# Side-chain choices in a nanobody against molybdenum cofactor biosynthesis protein D

The target, molybdenum cofactor biosynthesis protein D from Methanomicrobiales: MQIRVRAFARLREAIGGDLTLEVPRGATMAGLLAAVGEVSGEAHKALFGKNGELQGYVILMHNGRRVRRAEVETLALADGDEVALFPPVAGG

The starting nanobody (VHH): QLQLVESGGGLVQAGGSMRLSCAASRNIINYAVGWHRQAPGKQRELVAKIFFGFLIYADSVKGRFTISRDNTKNTVYLQMNSLKVEDTAVYYCAALNRATGTDYWGQGTQVTVSS

All structures and binding effects described here were predicted computationally, and none should be taken as an experimental result. Residues are numbered sequentially along each chain, not by an antibody scheme.

The site combined a strand with a helical surface. Leu55 and Tyr57, in the nanobody's second complementarity-determining region (CDR2), formed backbone hydrogen bonds with Glu22 and Thr20 of the target's strand, while framework Asp59 made a salt bridge with target Arg4. Side chains from all three CDRs met the target's largely helical stretch from Ala35 to Gly41.

Each trial made one mutation in the working design, meaning the best nanobody so far, and was compared with it.

## 1. Asp103 to Lys

Asp103, in CDR3, rested against target Ser40 and hydrogen-bonded to the backbone of target Gly41. Changing it to Lys was predicted to destabilize the complex greatly, and the starting design was retained. The variant could not be placed reliably on the target. A carboxylate can accept a hydrogen bond from a backbone NH, whereas lysine's charged amine cannot, which may explain part of the loss.

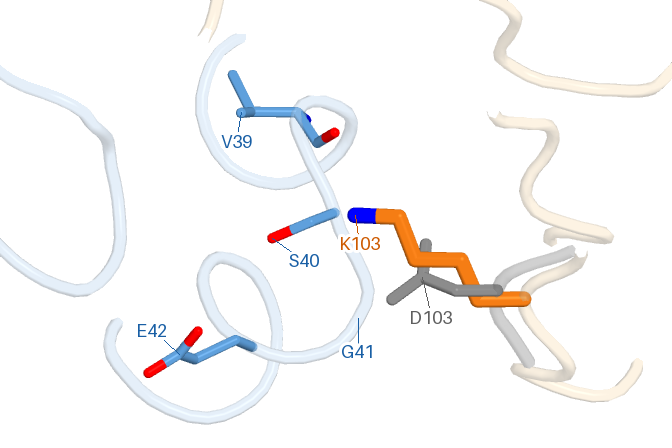
Asp103 to Lys, overlaid on the earlier design's pose, with the old side chain in gray, the new one in orange and target Val39, Ser40, Gly41 and Glu42 in blue. Only one of the repeated predictions is pictured each time, with dashes for its possible hydrogen bonds; some don't hold up in repeat predictions, and the text doesn't count them.

## 2. Phe51 to Leu

Leucine replaced Phe51 of CDR2, whose ring lay against target Ala35 and Glu38. The variant ranked lower and was set aside. Its position on the target was uncertain, leaving no contacts to interpret. Since both residues are hydrophobic, shape may have mattered more here than nonpolar character alone.

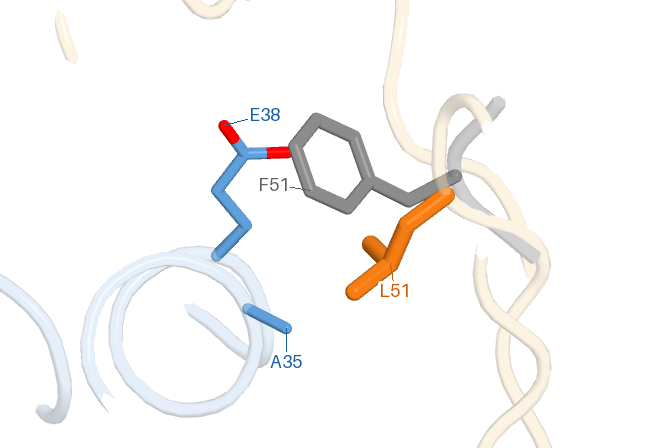
Phe51 to Leu, beside target Ala35 and Glu38.

## 3. Asp103 to Leu

This mutation exchanged the nanobody's Asp103, the partner of target Ser40 and Gly41, for a nonpolar residue of similar shape. The result was expected to be a much weaker binder, so Asp stayed. No dependable binding geometry emerged. Leucine branches at the same carbon as aspartate but has no side-chain oxygens, suggesting that filling the space could not replace the polar interaction.

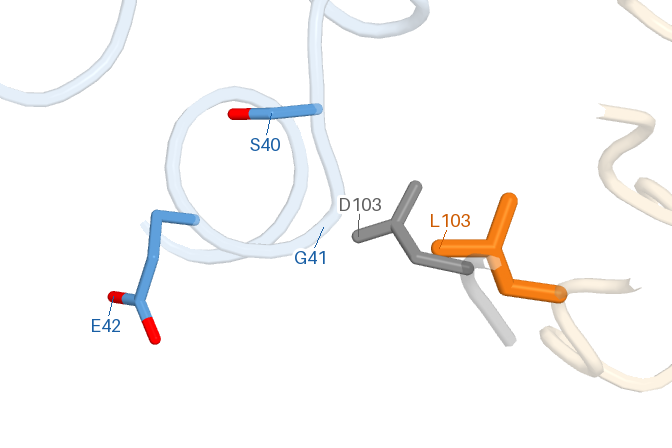
Asp103 to Leu, with target Ser40, Gly41 and Glu42.

## 4. Ala32 to Tyr

Ala32, in CDR1, touched target Glu38. With Tyr in its place the design ranked far lower, and the mutation was dropped. The modelled complex was too uncertain to inspect. Plausibly, a phenol ring was hard to accommodate where a methyl group had sat, since the nanobody's Phe51, Leu96 and Arg98 also gathered around that glutamate.

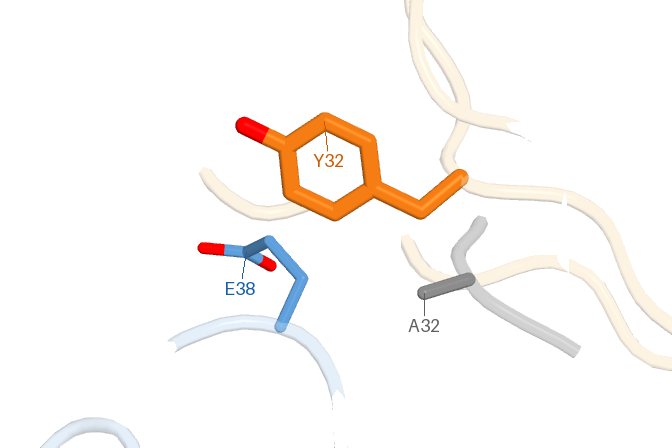
Ala32 to Tyr, next to target Glu38.

## 5. Phe54 to Glu

Phe54 of CDR2 covered a nonpolar patch formed by target Val23, Pro24 and Ala35. Substituting Glu was predicted to destabilize the complex severely, and Phe was kept. The variant had no trustworthy placement. A likely difficulty was the cost of stripping water from a carboxylate against side chains that offered neither a positive charge nor a hydrogen bond in return.

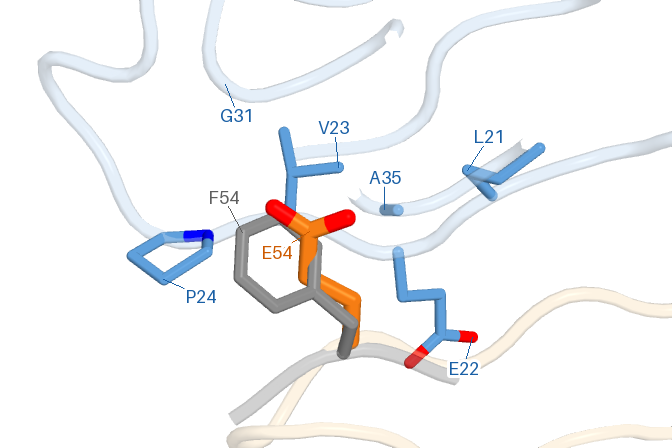
Phe54 to Glu, superimposed on the earlier design's pose, with target residues including Val23, Pro24 and Ala35.

## 6. Leu96 to Tyr

Leu96, in CDR3, lay against target Glu38 and Ser40. Replacing it with Tyr was predicted to stabilize the complex greatly, and this variant became the working design.

Tyr96 preserved those contacts and also reached target Gly41 and His44. The gain probably came from the longer, flatter side chain covering more of the helical surface. An aromatic ring can lie close to the backbone at a glycine, where no side chain intervenes, and can also associate favorably with histidine.

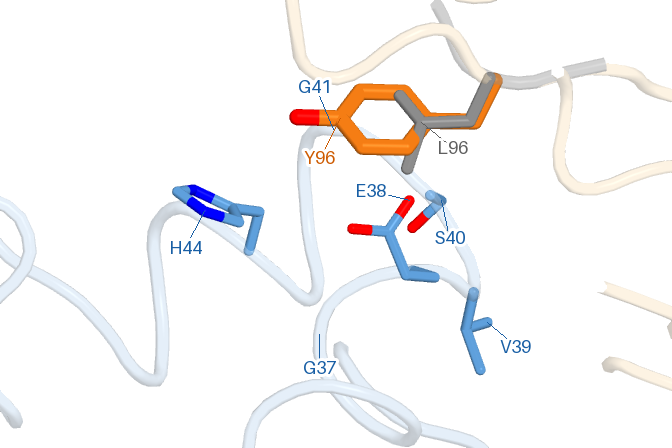
Leu96 to Tyr, with target Gly37 through Gly41 and His44.

## 7. Phe54 to Asp

In the nanobody now carrying Tyr96, Asp replaced Phe54, which still contacted target Val23, Pro24 and Ala35. This variant ranked far lower and was discarded. Its binding arrangement could not be established. Aspartate is shorter than glutamate but equally charged, so both results pointed to a patch that preferred a hydrophobic partner to an acid.

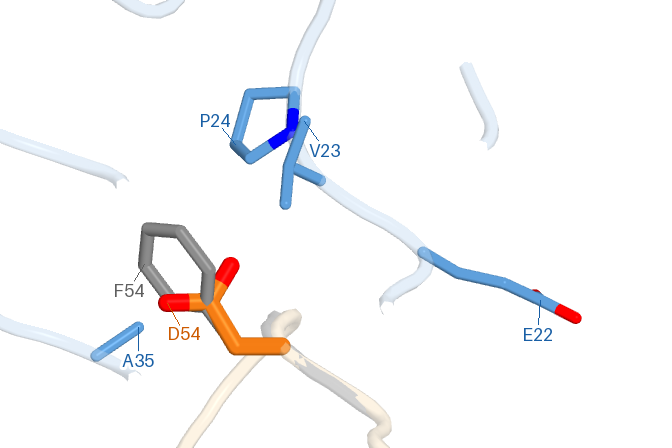
Phe54 to Asp, overlaid on the earlier design's pose near target Glu22, Val23, Pro24 and Ala35.

## 8. Phe51 to Val

In the working design, Phe51 of CDR2 touched only Glu38 on the target. Mutation to Val gave what was expected to be a stronger binder, and Val51 was carried forward with Tyr96.

The smaller residue contacted both target Ala35 and Glu38. Valine is compact and branches next to the backbone, which may have suited the space against the helix better than Phe or Leu did. Leucine had been tried before Tyr96 was present, however, so the two substitutions were not strictly comparable.

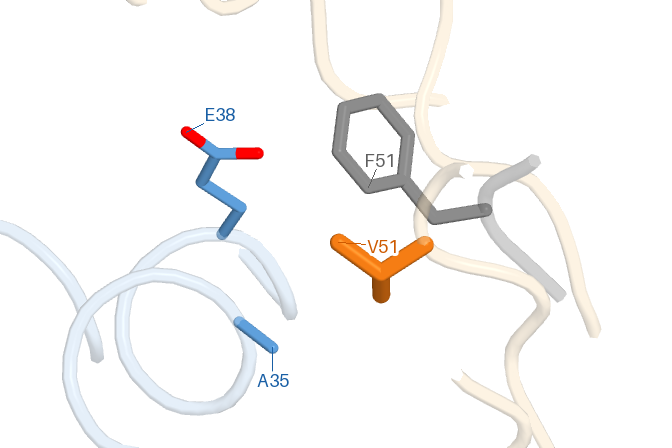
Phe51 to Val, beside target Ala35 and Glu38.

## 9. Asp103 to Arg

Asp103 of CDR3 still met target Ser40 and bonded to the Gly41 backbone when it was changed to Arg. The design fell far lower in the ranking and was not kept. No reliable picture of the complex was obtained. Like lysine, arginine is long, positive and a hydrogen-bond donor, apparently a poor substitute for a short acceptor even with target Glu42 nearby.

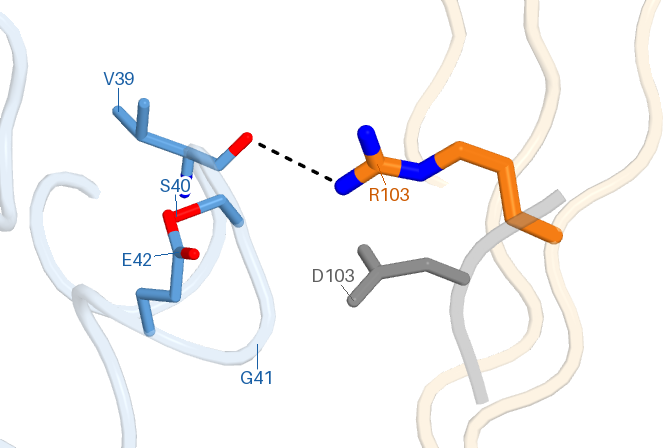
Asp103 to Arg, with target Val39, Ser40, Gly41 and Glu42.

## 10. Ala32 to Phe

Phenylalanine replaced the small CDR1 residue Ala32, which sat against target Glu38. A much weaker binder was predicted, and Ala remained.

Phe32 still touched that glutamate, but contacts shifted elsewhere. The nanobody's Lys49 gained a hydrogen bond to the backbone of target Glu38, and its Phe52 settled against target Ala34 and Glu38. Meanwhile, framework Leu46 and Asp59 lost contact with target Leu19, and framework Lys62 lost a salt bridge it had been making with target Glu22. Together with the Tyr result, this suggested that a bulky ring here disturbed the seating of the whole nanobody.

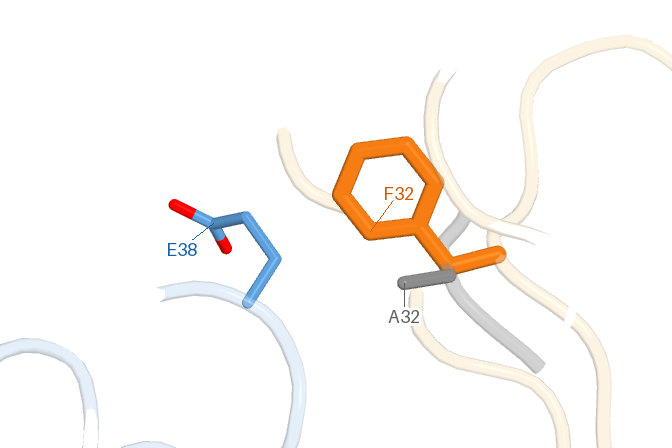
Ala32 to Phe, next to target Glu38.

## 11. Phe52 to Gly

Phe52, in CDR2, only grazed target Glu38, and mutation to Gly removed its side chain altogether. The variant ranked higher, so Gly52 joined Val51 and Tyr96 in the working design.

Gly52 made no persistent contact with the target, so direct contacts did not explain the gain. Removing a largely idle ring, or allowing backbone angles that glycine adopts easily, may have helped the neighboring CDR2 residues settle.

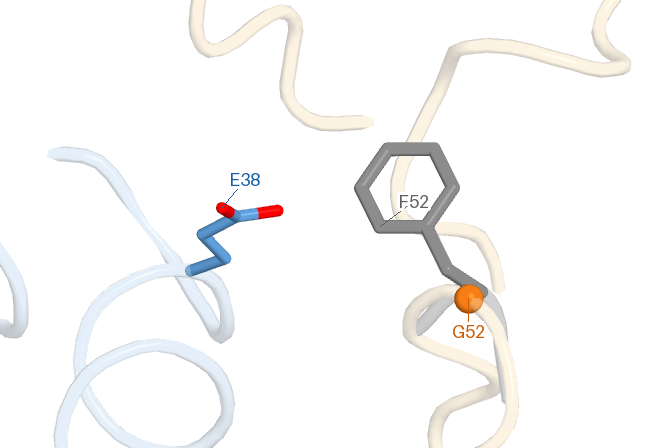
Phe52 to Gly, shown with target Glu38.

## 12. Phe54 to Ile

By this point the nanobody's Phe54 contacted a broader patch, comprising target Val23, Pro24, Ala27, Gly31, Leu32 and Ala35. With Ile there, the design ranked about the same, and Phe was retained.

Ile54 touched target Leu21, Val23 and Ala35. Set beside the Glu and Asp results, this implied that hydrophobic character mattered more than an aromatic ring, and that a narrower footprint could serve about as well.

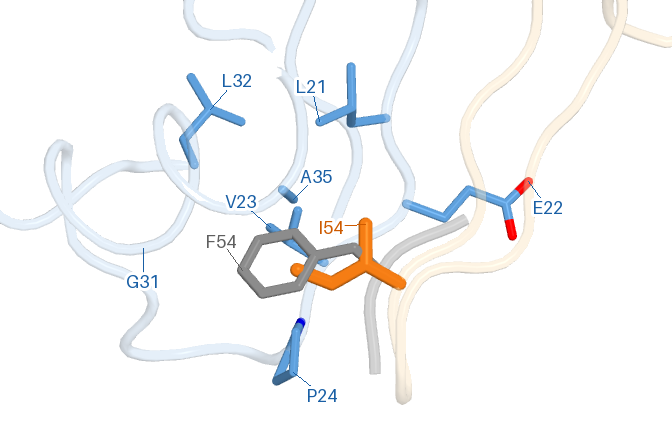
Phe54 to Ile, among target Leu21 through Pro24, Gly31, Leu32 and Ala35.

## 13. Asp103 to Glu

Changing Asp103 to Glu lengthened by one methylene the CDR3 acid that contacted target Ser40 and the Gly41 backbone. The mutation was predicted to destabilize the complex and was not adopted.

Glu103 maintained both the contact and the hydrogen bond, and also leaned against target Gly41. Preserving the carboxylate probably made the loss milder than with Lys, Leu or Arg. The contacts alone did not account for the penalty, though a longer chain may have bonded at a poorer angle or cost more to immobilize.

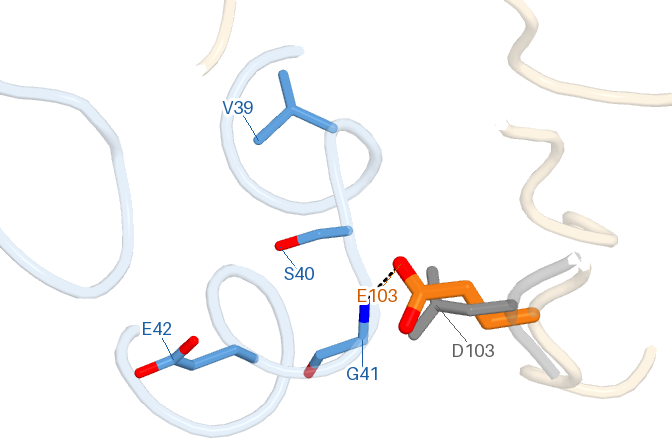
Asp103 to Glu, with target Val39, Ser40, Gly41 and Glu42.

## 14. Leu55 to Ile

Leu55 of CDR2 lay against target Glu22 and shared a backbone hydrogen bond with it. Swapping in its isomer Ile left the predicted stability essentially unchanged, and the working design kept Leu. Ile55 retained the hydrogen bond but gave up the packing. The useful interaction here therefore seemed to belong to the main chain.

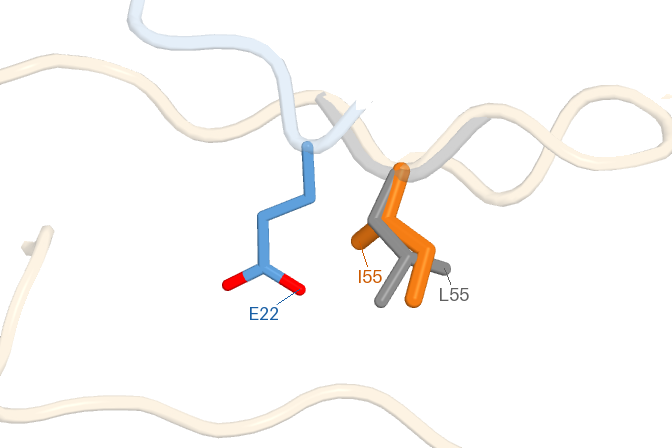
Leu55 to Ile, alongside target Glu22.

## 15. Asp103 to Thr

Threonine, short and polar but uncharged, replaced the nanobody's Asp103 beside target Ser40 and Gly41. This design was expected to be a weaker binder and was set aside.

Thr103 merely brushed target Gly41, without the hydrogen bond. Elsewhere, nanobody Ile56 gained contact with target Val39, while nanobody Leu46 lost target Leu19. A small polar residue was apparently tolerated better than a nonpolar or positive one, but its hydroxyl did not reproduce the carboxylate's interaction.

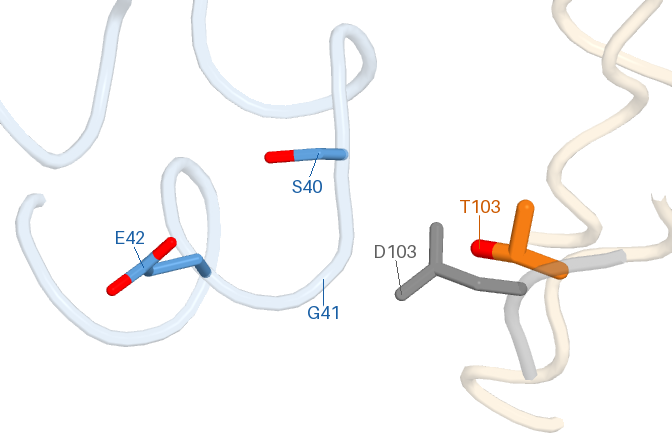
Asp103 to Thr, with target Ser40, Gly41 and Glu42.

## 16. Leu55 to Tyr

This trial put Tyr in place of CDR2 Leu55, which touched target Glu22 and paired with its backbone. The variant ranked roughly level with the working design, which stayed as it was. Like Ile, Tyr kept only the backbone hydrogen bond. Tolerance of such different shapes supported the inference that this side chain contributed little.

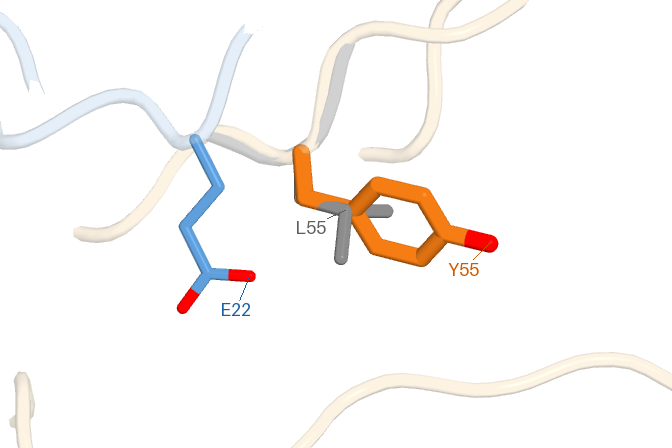
Leu55 to Tyr, alongside target Glu22.

## 17. Ile56 to Tyr

Ile56, in CDR2, nestled against Leu19 and Leu21 of the target's strand. Its mutation to Tyr was predicted to destabilize the complex sharply, so Ile stayed. The variant could not be positioned with confidence. Because this residue lay between the nanobody's strand-pairing Leu55 and Tyr57, a larger ring with a polar tip may have both crowded the hydrophobic contact and disturbed the pairing.

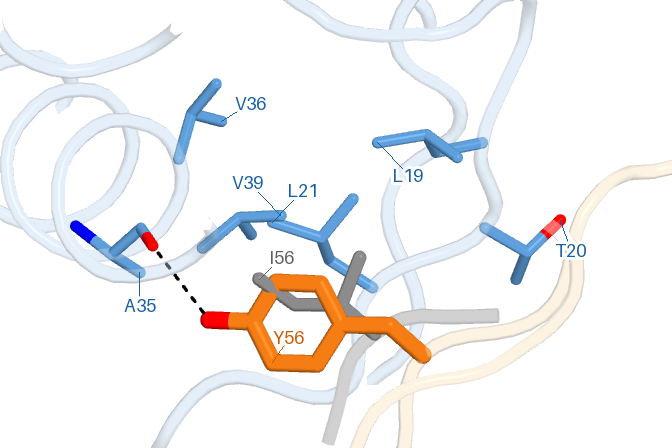
Ile56 to Tyr, with target Leu19, Thr20, Leu21, Ala35, Val36 and Val39.

## 18. Tyr96 to Asn

Tyr96 of CDR3 spanned target Glu38, Ser40, Gly41 and His44. With the smaller, polar Asn in its place, the design ranked lower, and Tyr was kept. Asn96 contacted only target Ser40. This agreed with the comparison between Leu and Tyr: reach and a broad surface were probably what this position rewarded.

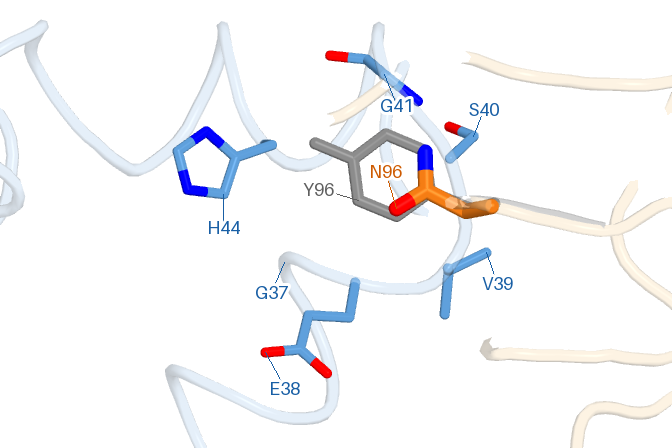
Tyr96 to Asn, with target Gly37 through Gly41 and His44.

## The resulting design and the target's preferences

The best design overall came from trial 11 and combined Phe51 to Val, Phe52 to Gly and Leu96 to Tyr. It ranked far higher than the starting nanobody, and its interface was predicted with confidence.

Its sequence: QLQLVESGGGLVQAGGSMRLSCAASRNIINYAVGWHRQAPGKQRELVAKIVGGFLIYADSVKGRFTISRDNTKNTVYLQMNSLKVEDTAVYYCAAYNRATGTDYWGQGTQVTVSS

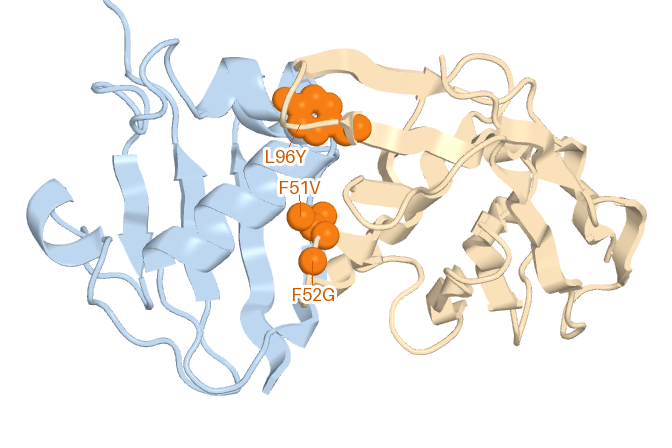
The whole final complex, with the target in pale blue, the nanobody in pale orange and the side chains that differ from the start as orange spheres.

Along the target's strand, the predictions favored backbone pairing through nanobody positions 55 and 57, flanked by hydrophobic side chains. Position 55 accepted Leu, Ile or Tyr. Position 54 did best with Phe or Ile against target Val23 and Ala35, and position 56 preferred Ile to Tyr against target Leu19 and Leu21. The nanobody's Leu46, Lys49, Tyr57, Asp59, Lys62 and Arg98 also made contacts, but their side-chain preferences were not tested.

Along the helical surface, the predictions favored compact nanobody residues near target Glu38, namely Ala32 and Val51, with Gly at neighboring position 52. In CDR3 they favored a broad Tyr96 reaching target Gly41 and His44, and a short, acidic Asp103 bonding to the target backbone at Gly41. The nanobody changes they argued against were aromatic rings at 32, Leu at 51, acids at 54, Tyr at 56, Asn at 96 and every replacement tried at 103, especially the positive and nonpolar ones.